Client: The target is the HotDog ACOT-type domain of mouse mitochondrial acyl-coenzyme A thioesterase 10.

Its sequence: EDTKLKSLDICHPQERNVFNRIFGGFLMRKAYELAWATACSFGGSRPYVVTVDDIMFQKPVEVGSLLFLSSQVCFTQGNYIQVRVHSEVFSLDSREHMTTNVFHFTFMSEKEV

The starting 80-residue minibinder: LRRRFRVPLRGDSPEEGLRDLDHLIDIVDFWSYIASGGADDSYYRRVRRERQRAIDELRRNGVNIDALQRELDAIEAARQ

Predicted complex (target, then binder):
């Protein structure tokens, strides 16, 4: 069965890193978390990440921006589950909507029955 | 930069993979800061040393970061 999860996050001030800015690493963490949940739901067990793809060095994300994520399984073979996450960020100050990355996470499921 | 990274297992826990991912996140954030024109001061040098430790740990875990390191070097070179 096709499994898809979506999320909407607000980029809060506490998400700033040590440089007092929010960068693509925050997006990558949120994308990973949603992808893991997607793979977990699909496979019925706790998977572990084997590969992460499509990392980009990006401009800072403004505090208060909205982060839209859509995560779905796009490939499976044996115990491998590949999940694609589309990310879109809407900046309230600049009022620009843009896609920041498409992530691919490959998980290995160690399902016990 | 679009890069493929393999996050190797460290033992039997999914948490080991997450730790490696956290290292990648920190590295991406630091060099994104540098690419965006971040300051070159003593604080930067302290954080850079910490991020180098994260790079070294990824290498120990079998992550091939040679191409990543080349891109990181290019980012720093471009700021000068």
């Amino acid at each position: 069965e096709d499994t898809k999860l979506k999320s909407l996050d607000i980029c809060h001030p506490q998400e700033r890193n040590v440089f007092n800015r929010i960068f693509g690493g925050f997006l990558m963490r949120k994308a990973y978390e949603l992808a893991w949940a997607t793979a977990c739901s699909f496979g019925g067990s706790r998977p572990y990440v084997v590969t992460v793809d499509d990392i980009m060095f990006q401009k800072p994300v403004e505090v208060g921006s909205l982060l839209f994520l859509s995560s779905q399984v796009c490939f499976t073979q044996g115990n491998y589950i590949q999940v694609r996450v589309h990310s879109e960020v809407f900046s309230l100050d600049s009022r620009e909507h843009m896609t920041t990355n498409v992530f691919h996470f490959t998980f290995m499921s160690e399902k016990e029955v | 930069l679009r890069r493929r990274f393999r996050v190797p297992l460290r033992g039997d826990s999914p948490e080991e993979g997450l730790r490696d991912l956290d290292h990648l996140i920190d590295i991406v954030d630091f060099w994104s800061y540098i690419a965006s024109g971040g300051a070159d001061d003593s604080y930067y040098r302290r954080v850079r040393r910490e991020r180098q430790r994260a790079i070294d740990e990824l290498r120990r875990n079998g992550v091939n970061i040679d191409a990543l390191q080349r891109e990181l070097d290019a980012i720093e070179a471009a700021r000068q």

What is the site like?

Consultant: The binder's N-terminal stretch pairs with a target strand around V50 and V52. Its first helix lies against the target helix bearing M28, R29 and Y32, while target loops supply F19, I55 and F57. These structures and all the binding effects, however reasonable they look, are computed rather than measured.

Client: Step 1 gives the binder V7→I/G17→A/H23→F/I65→L. What happens?

Consultant: Binder V7 touches target V49 and pairs with the V50 backbone, G17 grazes target V49, and H23 and I65 have no lasting contact. Predicted binding is essentially unchanged, so the start remains the running best. I7 now pairs with target V52, suggesting that the strand can slide, and A17 meets target V49.

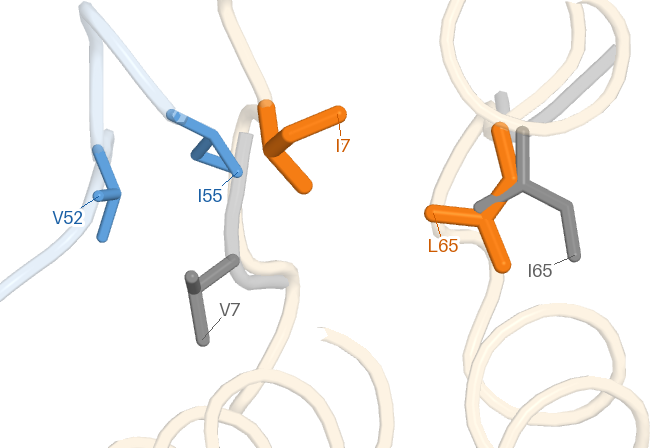
V7→I and I65→L with target V52 and I55, old side chains in gray, new in orange and target residues in blue. Each close-up shows one of several predicted models, with close polar atoms joined by dashes; the text goes by what most predictions agree on, which may be fewer bonds.

Client: And step 2, F5→L/V7→F/I75→Y?

Consultant: Binder F5 and V7 pair with target V52 and V50, and I75 rests on target F57. The calculation finds a tie, and nothing is kept. L5 and F7 pair with target D54 and V52, while Y75 loses contact, so gains and losses may cancel.

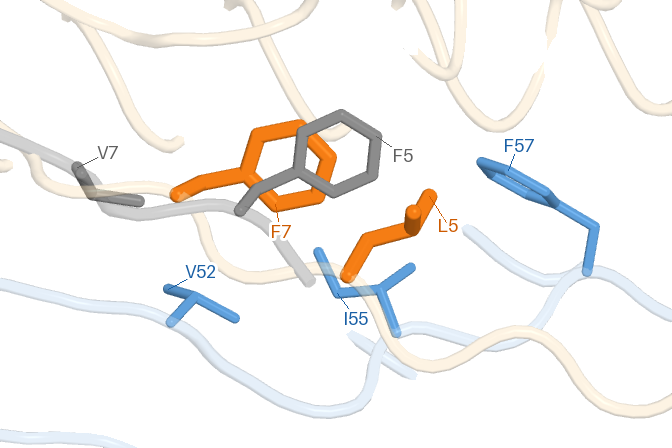
F5→L and V7→F with target V52, I55 and F57.

Client: Step 3 is G17→F/S36→Y/Y43→F/R51→V.

Consultant: Binder Y43 hydrogen-bonds to the target V18 backbone and touches F19; the other three only brush the target. This set underperforms in silico. The pose shifts, with F17 against target Y32, V49 and V52, and Y36 against target Q58 through P60. Added bulk or the loss of Y43's hydroxyl could be responsible.

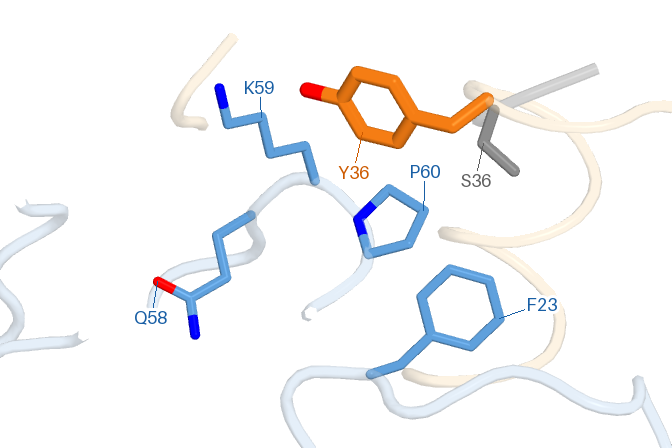
S36→Y with target F23, Q58, K59 and P60.

Client: What about step 4, V28→Y/D29→L/S36→M/L68→M?

Consultant: Binder V28 and L68 touch target F57, D29 hydrogen-bonds to the target G25 backbone, and S36 skims target F23 and P60. The result is level in silico and is not kept. Y28 and M36 reach more target surface, but L29 cannot make aspartate's hydrogen bond, which may offset that.

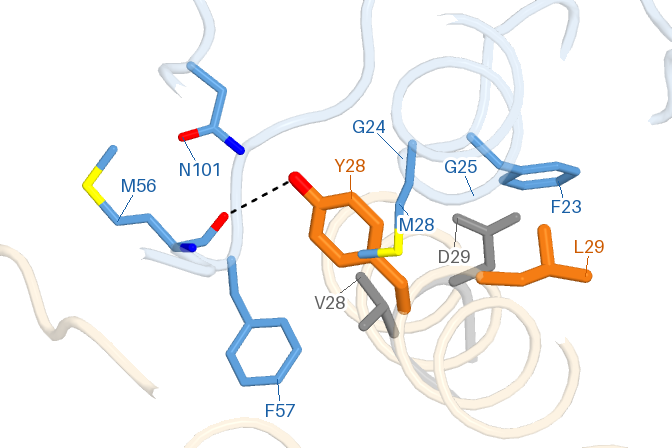
V28→Y and D29→L with target F23, G24, G25, M28, M56 and F57.

Client: Step 5 is F5→I alone.

Consultant: Binder F5 pairs with target V52 and leans on I55. The substitution is predicted to improve binding and gives the new running best. I5 hydrogen-bonds through its backbone to target D54 and I55, and binder L24 also reaches I55. A β-branched residue may suit this extended pairing, since strand sliding brought no gain earlier.

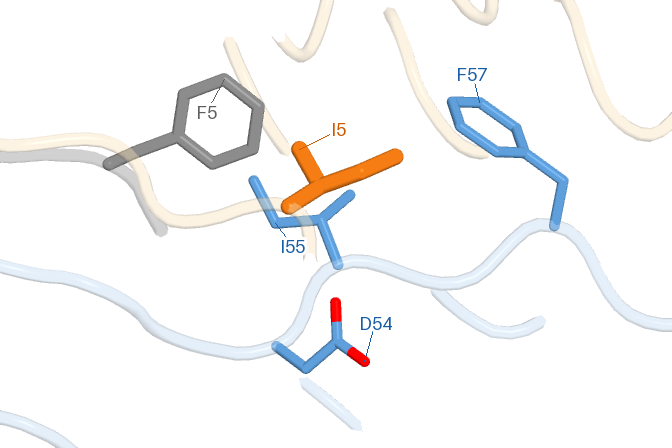
F5→I with target D54, I55 and F57.

Client: How does step 6, R3→P/L18→R/W31→R, fare?

Consultant: Binder R3 has no stable partner, L18 touches target Y32, and W31 touches target F57. The calculation strongly disfavors the combination. R18 gains a salt bridge to target E33 and R31 meets target M56, but binder R2 loses its bridge to target D54. A disturbed N-terminus may be the cost, though no single substitution can be blamed.

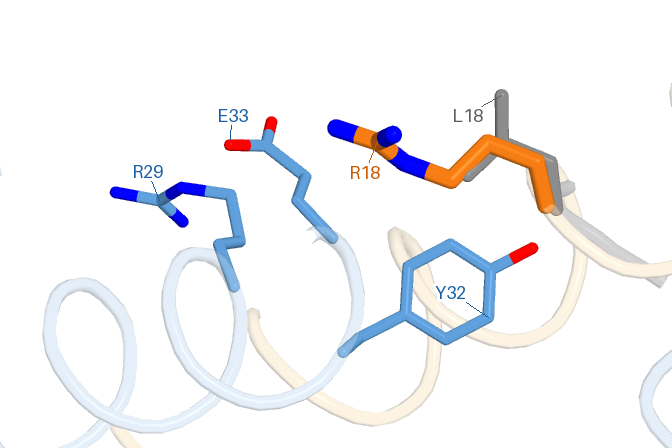
L18→R with target R29, Y32 and E33.

Client: Step 7 is R2→P/I5→F/L18→R/L21→V.

Consultant: Binder R2 and I5 engage target D54 and I55, while L18 and L21 touch target Y32. Predicted binding holds steady, and the running best stays. F5 pairs with target D54 and I55, R18 bridges to target E33, and binder R4 takes over the D54 bridge, possibly compensating for the loss of isoleucine.

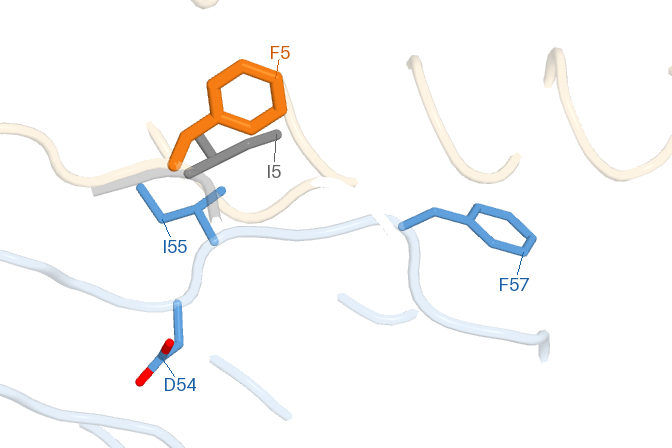
I5→F with target D54, I55 and F57.

Client: And P8→R, step 8?

Consultant: Binder P8, in the strand, only grazes target V50 and T51. Arginine is predicted to impair binding. It engages them no better, and binder V28, D29 and F30 lose contacts with target phenylalanines. The local contacts don't explain why.

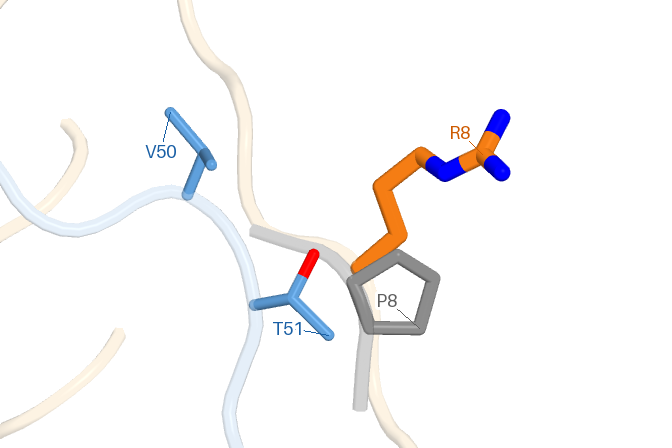
P8→R with target V50 and T51.

Client: Step 9 brings V7→A/G17→R/Y33→F/V47→Q.

Consultant: Binder V7 now touches target I55, G17 lies near target V49, and Y33 and V47 touch target F19. This variant underperforms in silico. R17 reaches the target V49 backbone, but A7 loses I55 and Q47 loses F19. Thinner hydrophobic contact or crowding at position 17 could account for it.

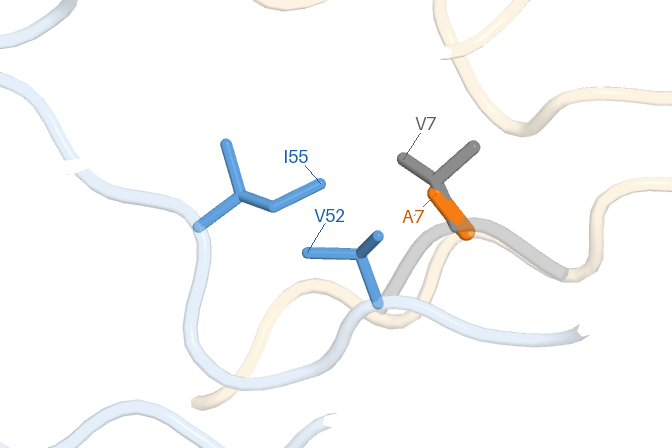
V7→A with target V52 and I55.

Client: What of step 10, P8→E/D12→K/L18→R/W31→R?

Consultant: Binder P8 and D12 skim the target strand, L18 touches target Y32, and W31 touches target F57. The calculation favors this set, and all four carry forward. E8 hydrogen-bonds to target T51, K12 lies against target Y48, and R31 retains F57. R18 keeps Y32 and bridges to target E33, despite the like charge of target R29 nearby. Both arginines were in step 6, so context seems to matter, and credit cannot be assigned.

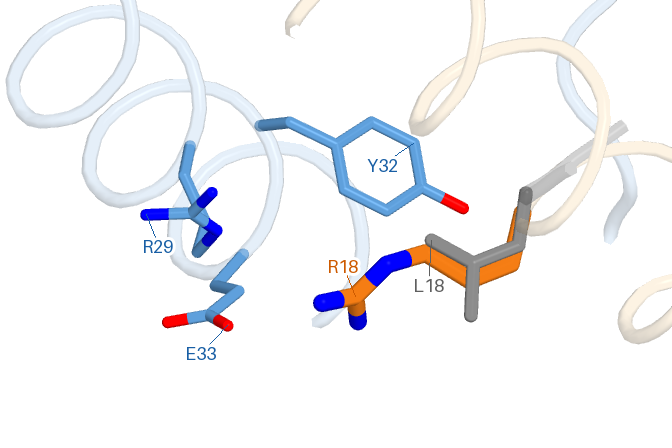
L18→R with target R29, Y32 and E33.

Client: Step 11 is R6→W/L9→D/R18→I/L21→F.

Consultant: Binder R6 and R18 bridge to target D53 and E33, L9 touches target V49 and pairs with V50, and L21 touches target Y32. The set is predicted to impair binding severely, and the binder cannot be placed reliably. Plausible causes are removing the bridging arginines, putting a charge beside a valine and crowding the target helix.

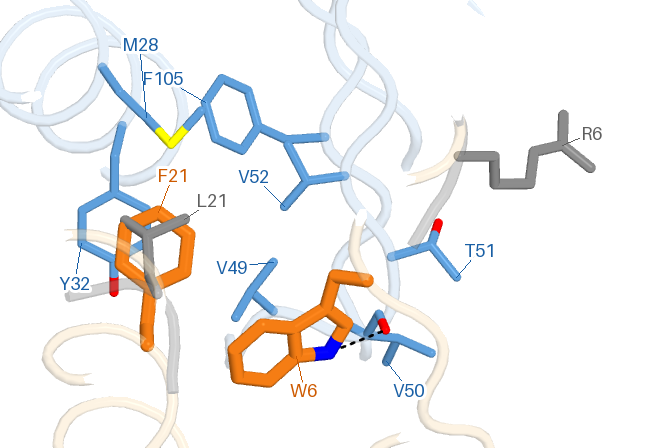
L21→F and R6→W with target M28, Y32 and V49 through V52.

Client: And step 12, E15→Q/S36→W/L68→I?

Consultant: Binder E15 bridges to target R46, S36 hydrogen-bonds to target R21, and L68 touches target F57. This is disfavored by the calculation. W36 spreads over target Q58 through P60 and I68 meets target I55, but Q15 has no partner. The added surface may not repay the lost polar interactions.

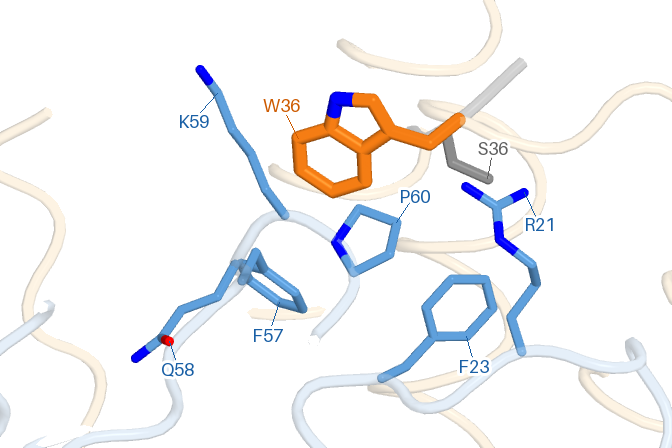
S36→W with target R21, F23 and F57 through P60.

Client: Step 13 is R2→P/Y33→F/I65→V.

Consultant: Binder R2 touches target M56, Y33 touches target F19 and F23, and I65 has no regular partner. In silico, the variant underperforms. P2 keeps M56, while F33 keeps only F19, and binder R6 loses its bridge to target D53. These scattered losses may add up.

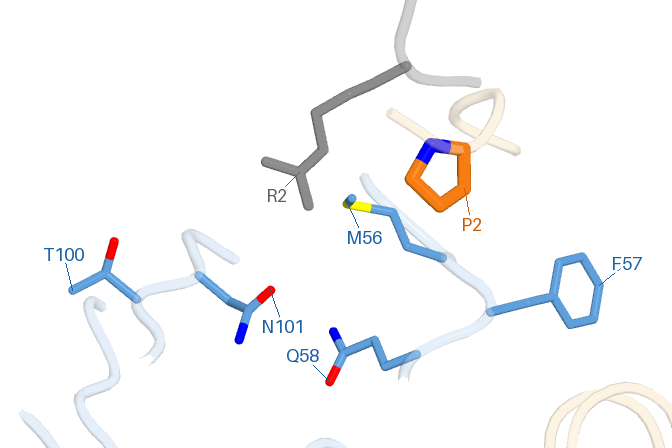
R2→P with target M56, F57 and Q58.

Client: What does step 14, L21→V/N61→R/Q69→E, do?

Consultant: Binder L21 touches target Y32; N61 and Q69, in the second and third helices, make no persistent contact. The set is predicted to improve binding and becomes the running best. V21 still touches Y32, R61 and E69 remain unengaged, and binder R4 regains a bridge to target D53. The substituted residues' contacts offer no clear explanation.

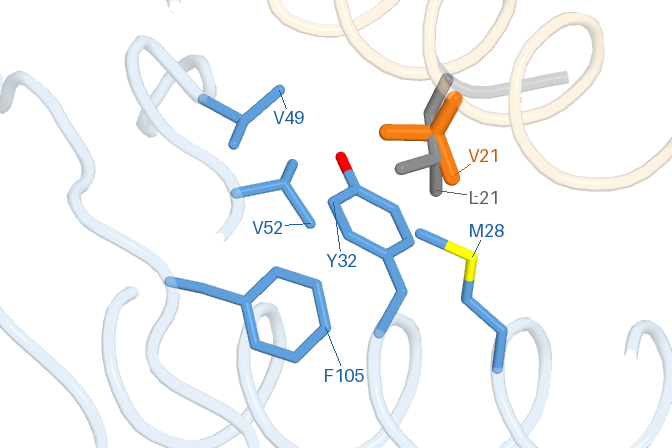
L21→V with target M28, Y32, V49 and V52.

Client: Step 15 is G17→W.

Consultant: Binder G17, in the first helix, lightly brushes target Y32 and V49. Tryptophan underperforms badly in silico, leaving no trustworthy binding arrangement. Space there is probably tight: alanine appeared in a tied design, but phenylalanine and arginine in losing ones.

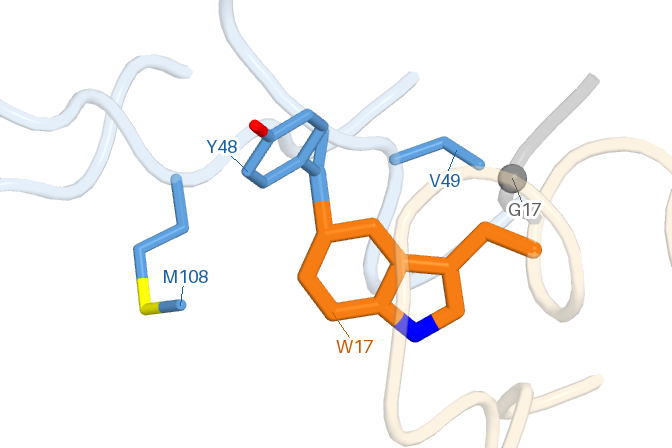
G17→W with target Y48, V49 and M108.

Client: How about R3→P in step 16?

Consultant: Binder R3 just skims target D54 and M56. The calculation is indifferent, so arginine stays. P3 merely grazes target F57, which suggests a peripheral position and argues against proline alone explaining step 6.

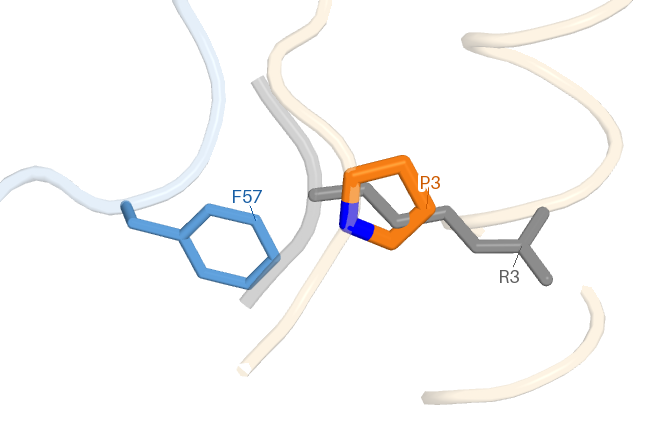
R3→P with target F57.

Client: Step 17 is R31→H.

Consultant: Binder R31 now rests on target M56. Histidine is disfavored by the calculation. It still touches M56, while binder R4 trades its bridge from target D53 to D54. Arginine's reach or charge may matter, but the contacts leave that open.

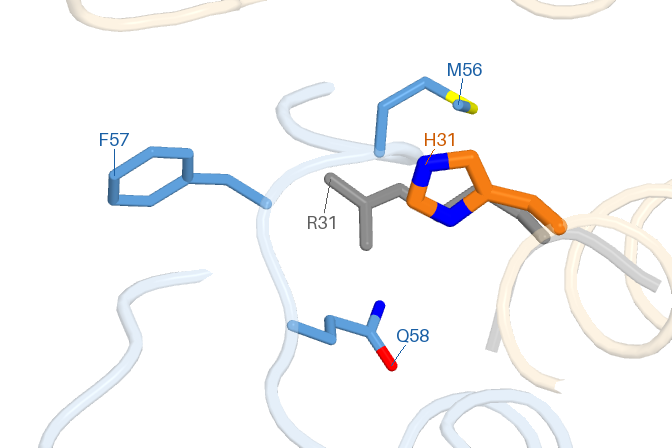
R31→H with target M56, F57 and Q58.

Client: And step 18, R6→L/E8→Q/V28→A?

Consultant: Binder R6 touches target T51 and D53, E8 now only grazes the target strand, and V28 touches target G24 and F57. Predicted binding is about the same, and nothing is kept. The new residues hold the same partners, suggesting some tolerance at these positions.

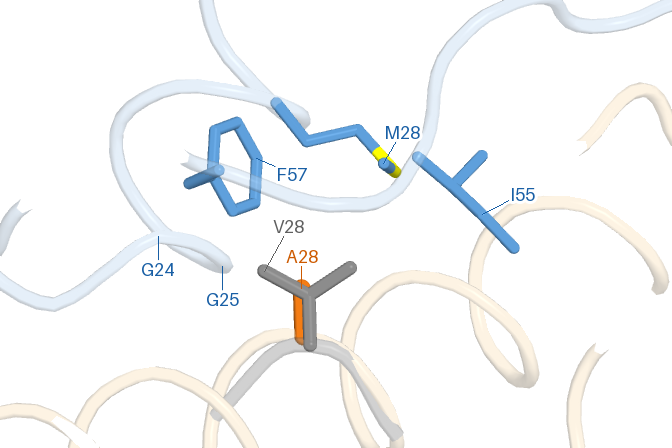
V28→A with target G24, G25, M28, I55 and F57.

Client: Which design is best overall?

Consultant: The one from step 14, carrying F5→I/P8→E/D12→K/L18→R/L21→V/W31→R/N61→R/Q69→E. It far outperforms the start in silico, with a confidently predicted interface.

Its sequence: LRRRIRVELRGKSPEEGRRDVDHLIDIVDFRSYIASGGADDSYYRRVRRERQRAIDELRRRGVNIDALERELDAIEAARQ

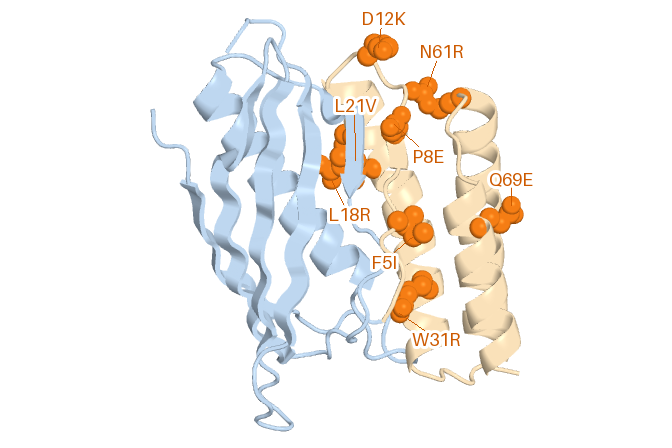
The whole final complex, target in pale blue and binder in pale orange, with side chains that differ from the start as orange spheres.

Client: So what does this target want from a binder?

Consultant: The predictions favor an extended segment whose backbone pairs with target I55, V52 and V50 through hydrophobic binder residues I5, V7 and L9. Isoleucine at position 5 is the only gain isolated by a single substitution. Alongside, aliphatic binder V21, L24, I25 and V28 cover the target helix and nearby I55 and F57, while binder Y43 meets target F19.

Around that core, they favor complementary charges: binder R2, R4, E15 and R18 facing target D54, D53, R46 and E33, respectively. Arginine is preferred to histidine at binder position 31, beside target M56.

They argue for keeping binder position 17 small and avoiding arginine at 8. More tentatively, since these came in groups, they disfavor alanine at 7, aspartate at 9, losing the charge at 15, phenylalanine at 33 and large aromatics at 36.